# A nanobody against the AusA carrier domain

An arginine projects from a helix of the target, with a glutamate and a stretch of nonpolar surface nearby. Its charged tip offers hydrogen bonds, and its long stem offers a place to pack. The target is the carrier domain of the non-reducing polyketide synthase AusA from Penicillium brasilianum, and the binder is a nanobody.

Target sequence: SSNGDDLRTVQAMLSELLGIPTSEIPASASLADVGVDSLMNTEVLSEIKNRFQVVITKSELTAIEDVGALVQRIFPGR

Starting nanobody: EVQLQASGGGLVQPGGSLRLSCAASGITESILIMSWYRQAPGKQREVVATIFRSGTTNYQDSVEGRFTISRDMAKNTVYLQMNSLKPEDTAVYFCNALVVEDVGRSYWGQGTQVTVSS

Backbone model:
């Protein structure tokens, strides 16, 4: 991917799901800080599968420190 | 805002082929993902194929090797070439776009019926 399109795409997915602007979802933000908590995990994992065809387990999701790490898990090899 | 027009469905015998089209209009430069979903009777809608702005593509395991998603940048149109069709592919097919302005938003085209039956 190019020029942060991967980050922008993950931000857009989270933005739609959480109802907040992408400006509030920087790469350095923890998933919990943007609103991805234990109640949201199932929806987030489902949306990641739908949008990116990547299967992430619940325990993997809770171990991801921030949005940037999530992007790397969805788009590895960068 | 983005509008999506899906077409190309029909009735076909097992082993046959169909090509679906999804024409996008509006602020198409804001589209980050275009996808085809399908929904069979009594089942949840599921993603079939995805093309990202970069041109990278992903497929559901059950269609990989049989379906190809592609795009024509000049026409703002995304295609789903469906080969070696099986009765299990019978569904209403929908195109979807994930768009970003300040907030991410999804736009859906109307469904087009694909029926695979002898």
């Amino acid at each position: 991917s190019s020029n942060g399109d991967d980050l922008r795409t993950v931000q857009a997915m989270l933005s739609e799901l959480l109802g907040i602007p992408t400006s509030e979802i920087p790469a350095s933000a923890s998933l919990a800080d943007v609103g991805v908590d234990s109640l949201m995990n199932t929806e987030v994992l489902s949306e990641i599968k739908n949008r990116f065809q990547v299967v992430i387990t619940k325990s993997e999701l809770t171990a991801i420190e921030d949005v940037g790490a999530l992007v790397q898990r969805i788009f590895p090899g960068r | 805002e983005v509008q999506l027009q899906a077409s190309g469905g029909g009735l076909v015998q097992p082993g046959g082929s169909l090509r679906l089209s999804c024409a996008a209009s509006g602020i198409t430069e804001s589209i980050l993902i275009m996808s085809w979903y399908r929904q069979a009777p009594g089942k949840q809608r599921e993603v079939v194929a995805t093309i990202f702005r970069s041109g990278t593509t992903n497929y559901q395991d059950s269609v990989e090797g049989r379906f190809t998603i592609s795009r024509d940048m000049a026409k703002n149109t995304v295609y789903l070439q469906m080969n070696s069709l099986k009765p299990e592919d019978t569904a209403v097919y929908f195109c979807n776009a994930l768009v970003v302005e300040d907030v991410g938003r999804s736009y859906w085209g109307q469904g087009t019926q694909v029926t695979v039956s002898s």

Every verdict on binding here rests on computed assessments of predicted structures, with nothing measured. Residues are numbered sequentially along each chain, without an antibody numbering scheme.

In the starting model, that arginine, target Arg51, met binder Ile33 from the first antigen-binding loop, CDR1, and Asn96, Leu98 and Ser106 from CDR3. CDR2 lay against target Phe52, Gln53 and Phe75. All mutations were in the binder, and each mutant was compared with the parent sequence, meaning the best design up to that point.

## The helical face

Arginine in place of Ile33: a probable large impairment of binding. This CDR1 isoleucine had rested against target Thr9, Arg51 and Phe52, and the mutant could not be placed reliably. A long, positive side chain may have fitted poorly so close to the target's own arginine.

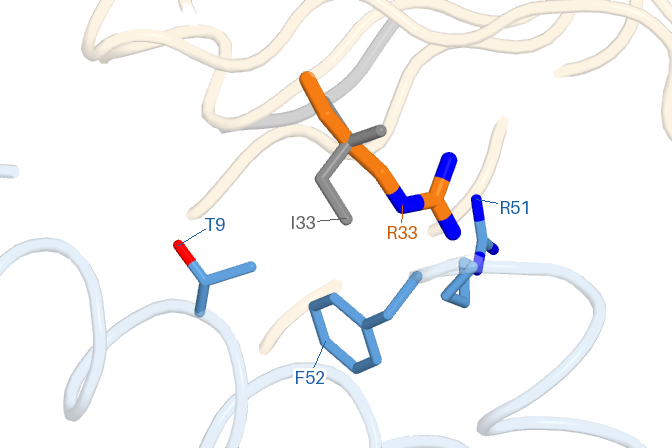
Arginine (orange) in place of Ile33 (gray), overlaid on the parent's pose, with target Thr9, Arg51 and Phe52 in blue. Each close-up shows one of several predicted models, with close polar atoms joined by dashes; the text counts only contacts that most of the models share.

With arginine in place of Leu32, methionine in place of Leu98 and glutamine in place of Gly104, the binder's hold was predicted to loosen sharply. Leu32 had covered target Arg8 and Thr9, Leu98 had lain against target Ala12, Met13 and Arg51, and the Gly104 backbone had hydrogen-bonded to target Ser15. No dependable complex emerged, and the blame could not be divided.

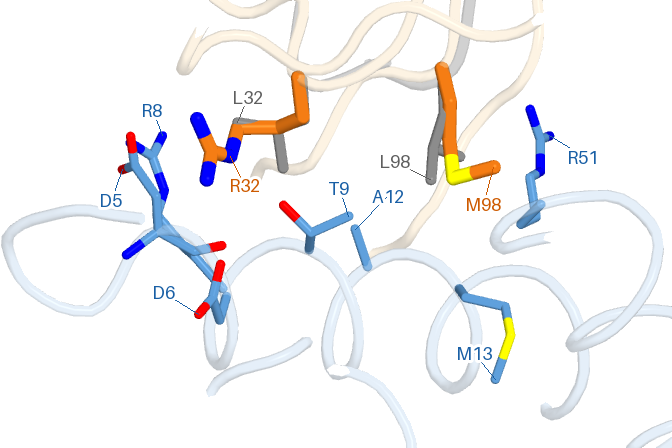
Methionine in place of Leu98 and arginine in place of Leu32, overlaid on the parent's pose near target Arg8, Thr9, Met13 and Arg51.

## The CDR3 tip and its neighbours

Consider threonine in place of Val103, which left predicted binding about the same. Both of these similarly shaped residues leaned on Pro21 in a target loop, and the added hydroxyl gained no partner on the target.

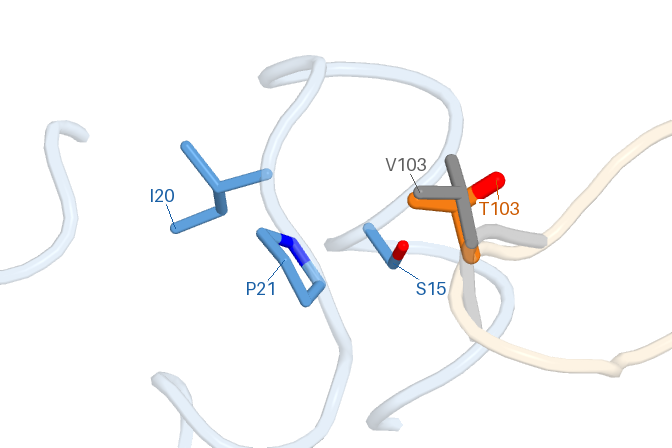
Threonine in place of Val103, beside target Ser15, Ile20 and Pro21.

Proline in place of Gly104: a probable severe impairment. Glycine's backbone had bonded to target Ser15, whereas the mutant found no convincing position. Proline adds bulk, restricts the backbone and lacks an amide hydrogen, any of which could have spoiled this close approach.

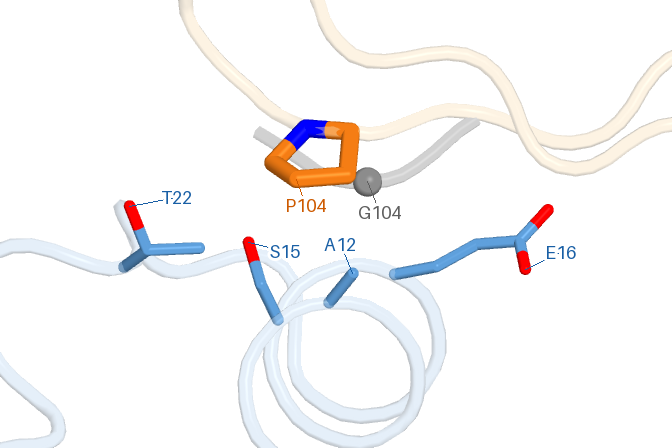
Proline in place of Gly104, near target Ala12, Ser15 and Glu16.

With isoleucine in place of Val103, the binder's grip was expected to stay much as it was. The larger side chain reached target Ile20 as well as Pro21, but the extra contact brought no evident benefit, and valine stayed.

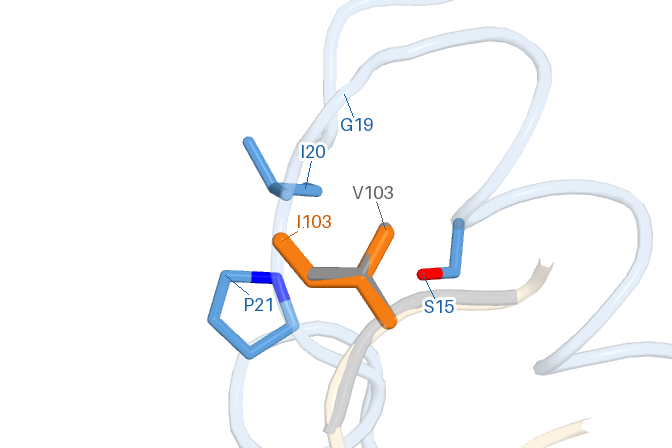
Isoleucine in place of Val103, beside target Ile20 and Pro21.

Consider phenylalanine in place of Leu98, isoleucine in place of Val100 and proline in place of Asp102, which together greatly worsened modelled binding. Val100 had touched target Ala12, and Asp102 had paired backbone to backbone with target Thr22. The mutant's placement was uncertain. Larger side chains may have crowded the helix, or proline may have disturbed the pairing.

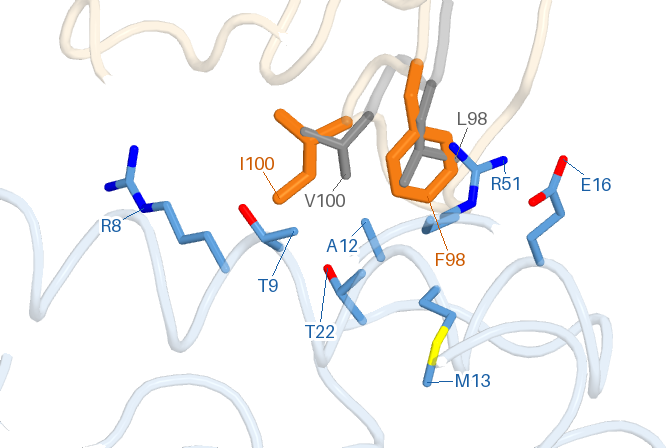
Phenylalanine in place of Leu98 and isoleucine in place of Val100, near target Ala12, Met13 and Arg51.

## CDR2 and the wider interface

Glutamine in place of Leu32, leucine in place of Phe52 and phenylalanine in place of Leu98: a probable large impairment. Binder Phe52, in CDR2, had nestled against the target's Phe52 and Phe75. Nonpolar contacts in all three loops were altered at once, and there was no trustworthy structure to show which mattered.

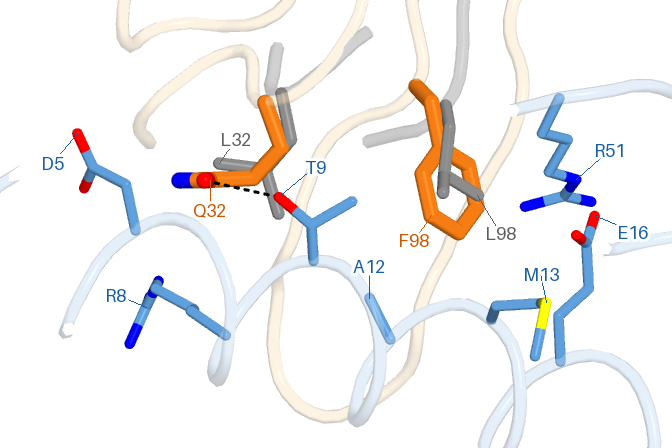
Phenylalanine in place of Leu98 and glutamine in place of Leu32, near target Arg8, Thr9, Met13 and Arg51.

Given arginine in place of Leu32, threonine in place of Ser54 and isoleucine in place of Gly104, the predicted hold loosened greatly. No clear binding mode remained. Ser54 in CDR2 had lacked a steady partner, so likelier causes were positive charge beside target Arg8 or bulk beside target Ser15.

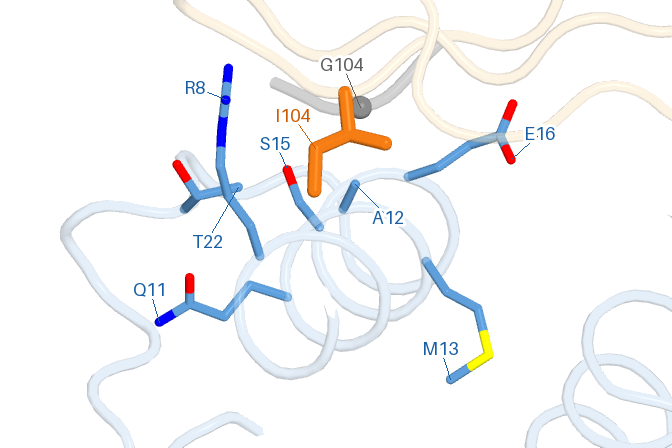
Isoleucine in place of Gly104, overlaid on the parent's pose near target Ala12, Ser15 and Glu16.

Consider phenylalanine in place of Arg53, threonine in place of Val103 and leucine in place of Gly104, which made computed binding far worse. Arg53 in CDR2 had only grazed target Asp5, and the threonine had been tolerated alone. Suspicion therefore fell on losing the glycine, though the model was too uncertain to confirm it.

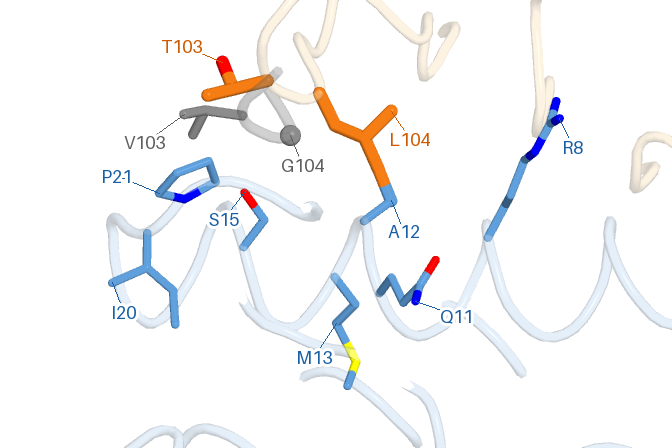
Leucine in place of Gly104 and threonine in place of Val103, near target Ser15, Ile20 and Pro21.

Aspartate in place of Asn58, glutamine in place of Tyr59 and glutamate in place of Val103: probably a major loss of binding. In CDR2, Asn58 had hydrogen-bonded to target Gln53 and the backbone of target Phe52, while Tyr59 had made no lasting contact. Aspartate lacks asparagine's donor group, one possible reason that the mutant had no well-defined position.

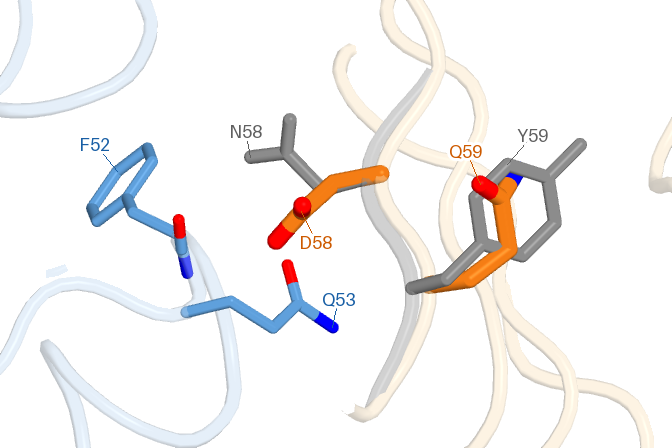
Aspartate in place of Asn58 and glutamine in place of Tyr59, overlaid on the parent's pose beside target Phe52 and Gln53.

With leucine in place of Phe52, glutamate in place of Tyr59 and arginine in place of Ser106, the hold was predicted to weaken drastically. Ser106 had hydrogen-bonded to target Glu16 and Arg51. The complex was no longer modelled reliably, perhaps because arginine overfilled that spot or because CDR2 lost its aromatic contact.

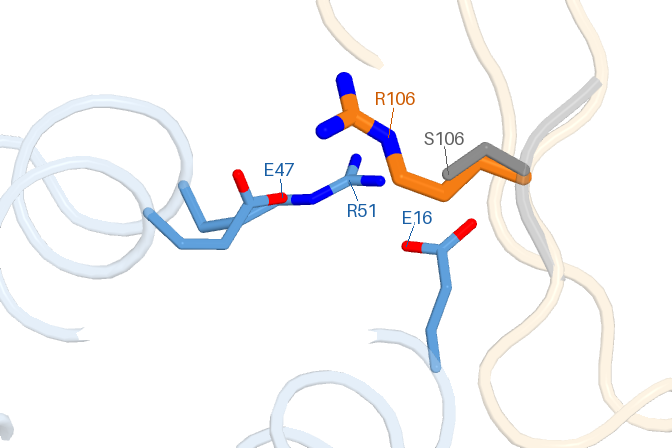
Arginine in place of Ser106, overlaid on the parent's pose near target Glu16, Glu47 and Arg51.

## Around the target's arginines

Consider methionine in place of Leu98, which by itself made predicted binding far worse. Leucine had fitted among target Ala12, Met13 and Arg51, but the mutant had no convincing placement. Since methionine is also nonpolar, leucine's branched shape probably mattered.

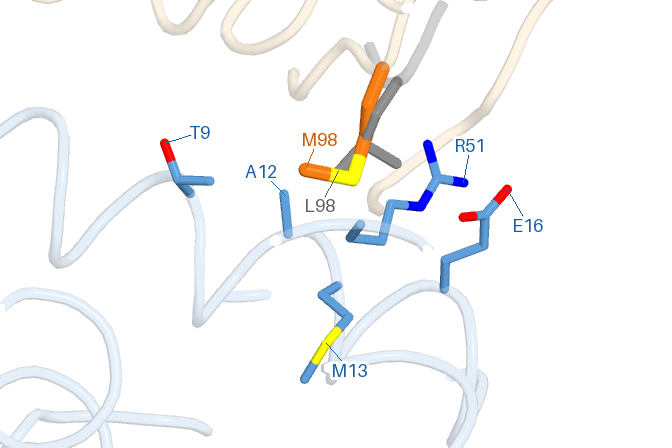
Methionine in place of Leu98, among target Ala12, Met13 and Arg51.

Leucine in place of Ile33, serine in place of Arg53 and threonine in place of Ser106: a probable improvement. Thr106 kept serine's hydrogen bonds to target Glu16 and Arg51 and added packing against that arginine, plausibly through its extra methyl group. Ser53 hydrogen-bonded to target Asp5, which the old side chain had merely brushed.

Leu33, however, only skimmed isoleucine's former partners, and hydrogen bonds were lost from binder Thr50 to target Gln53 and from binder Asn96 to target Arg51. No single mutation could be credited, and all three entered the parent sequence.

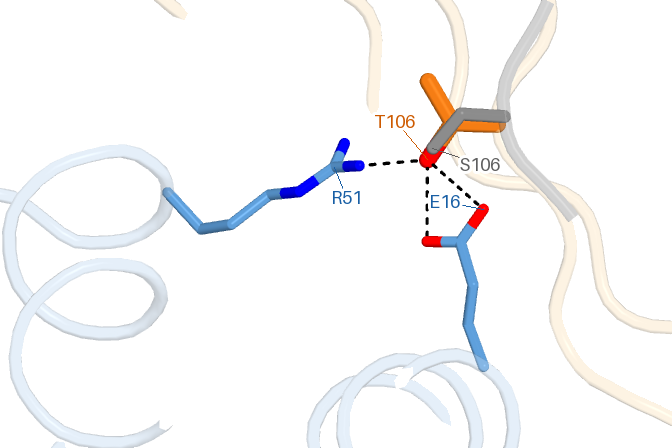
Threonine in place of Ser106, beside target Glu16 and Arg51.

With arginine in place of Leu98, serine in place of Asp102 and isoleucine in place of Thr106, the hold was expected to loosen greatly. The mutant could not be positioned with confidence. Positive charge at 98 may have repelled target Arg51, while isoleucine removed the hydroxyl that had bonded to it.

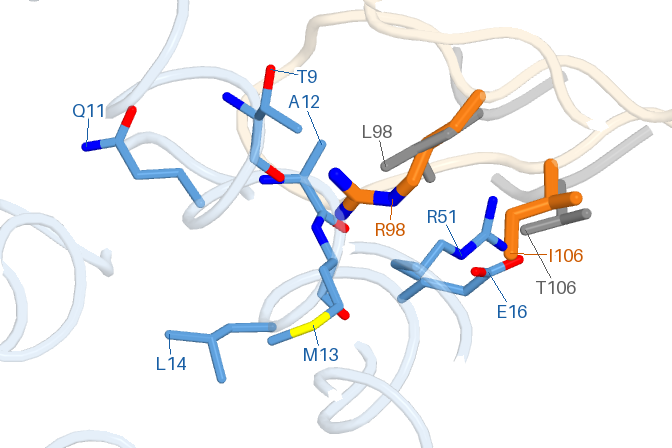
Arginine in place of Leu98 and isoleucine in place of Thr106, overlaid on the parent's pose near target Ala12, Glu16 and Arg51.

Consider aspartate in place of Val100, which improved predicted binding. Valine had made a nonpolar contact with target Ala12, whereas aspartate lay against target Arg8 and formed a salt bridge with it. Pairing that charge apparently outweighed the old contact, and Asp100 joined the parent sequence.

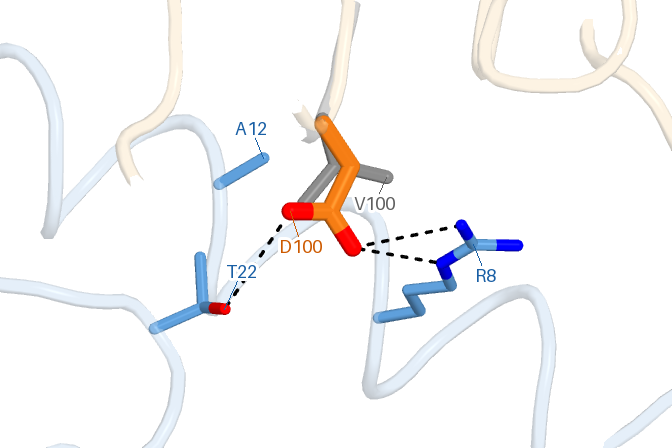
Aspartate in place of Val100, near target Arg8 and Ala12.

## Along target Glu16 and Thr22

Isoleucine in place of Thr106: a probable large impairment. Threonine had hydrogen-bonded to target Glu16 and Arg51, and without it no reliable complex was found. Isoleucine is also branched, but it is larger and has no hydroxyl, which suggested that this position needed a small hydrogen-bonding residue.

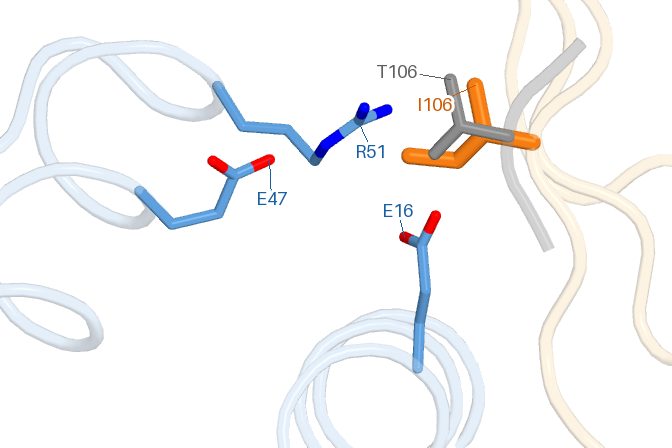
Isoleucine in place of Thr106, near target Glu16, Glu47 and Arg51.

With histidine in place of Asp102, the predicted hold stayed about level. Both residues bonded to target Thr22 through their backbones, which probably explained why the side chain mattered little. The parent sequence kept aspartate.

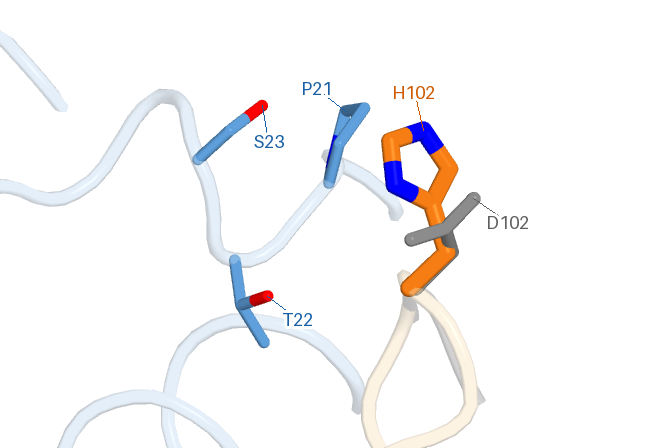
Histidine in place of Asp102, beside target Pro21, Thr22 and Ser23.

Consider isoleucine in place of Ser54, phenylalanine in place of Tyr59 and aspartate in place of Gly104, which severely weakened modelled binding. In the parent sequence, Ser54 now contacted target Ser1, and Tyr59 lightly touched target Gln53. The mutant's position was unresolved. Aspartate may have brought unwelcome bulk and charge near target Ser15 and Glu16, but its effect was not isolated.

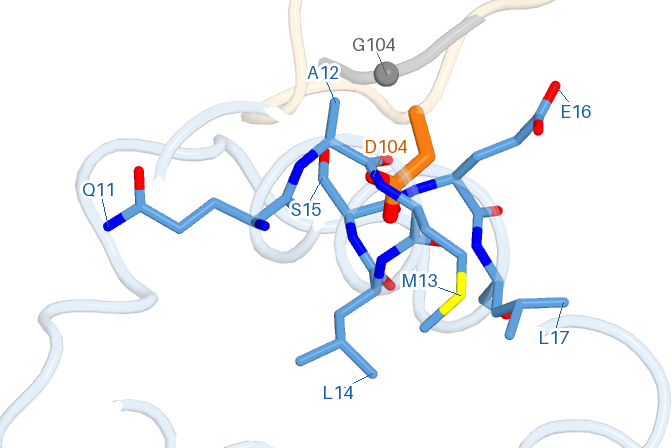
Aspartate in place of Gly104, overlaid on the parent's pose near target Ala12, Ser15 and Glu16.

Tyrosine in place of Asp102, leucine in place of Val103 and aspartate in place of Thr106: probably a large loss of binding. Tyr102 retained the backbone pairing with target Thr22, and Leu103 settled against target Ile20 and Pro21. Asp106 formed a salt bridge with target Arg51 but sat close to target Glu16 and Glu47, where repulsion may have outweighed it. Binder Leu33, Asn58 and Leu98 also lost their packing with target Arg51, Gln53 and Met13, respectively.

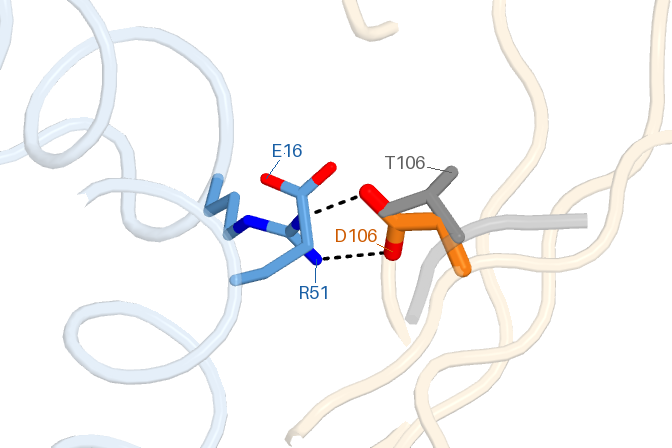
Aspartate in place of Thr106, beside target Glu16 and Arg51.

## The whole interface

The best design carried leucine in place of Ile33, serine in place of Arg53, aspartate in place of Val100 and threonine in place of Ser106. Its interface was modelled with confidence, and its predicted binding was far better than the starting nanobody's.

Final nanobody: EVQLQASGGGLVQPGGSLRLSCAASGITESILLMSWYRQAPGKQREVVATIFSSGTTNYQDSVEGRFTISRDMAKNTVYLQMNSLKPEDTAVYFCNALVDEDVGRTYWGQGTQVTVSS

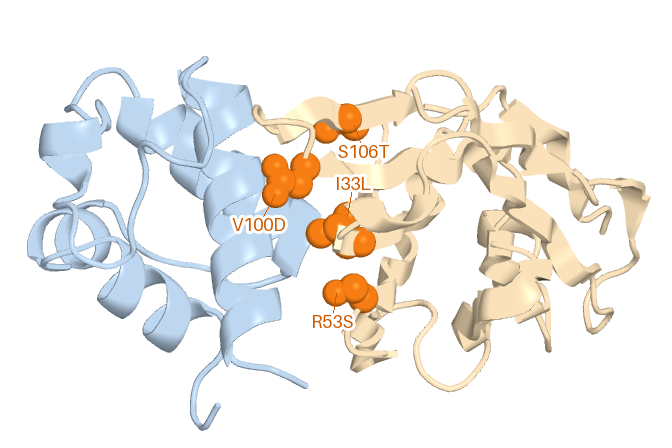
The final complex, with the target pale blue, the binder pale orange and the side chains that differ from the start as orange spheres.

The predictions favored a binder that met target Arg51 with both packing and hydrogen bonds: leucine at 98, leucine or isoleucine at 33, and a small hydroxyl residue at 106 that also reached target Glu16. They favored aspartate at 100, opposite target Arg8, and glycine at 104, although only proline was tried there alone. Binder Leu32, Phe52 and Asn58 supplied further contacts and seemed worth keeping, but were changed only in combinations, as was position 53. Position 102 tolerated histidine, and 103 tolerated threonine or isoleucine.

The predictions argued against arginine at 33, against replacing Leu98 even with methionine, and against giving up Gly104. At 106, they favored threonine or serine over every nonpolar or charged side chain tried.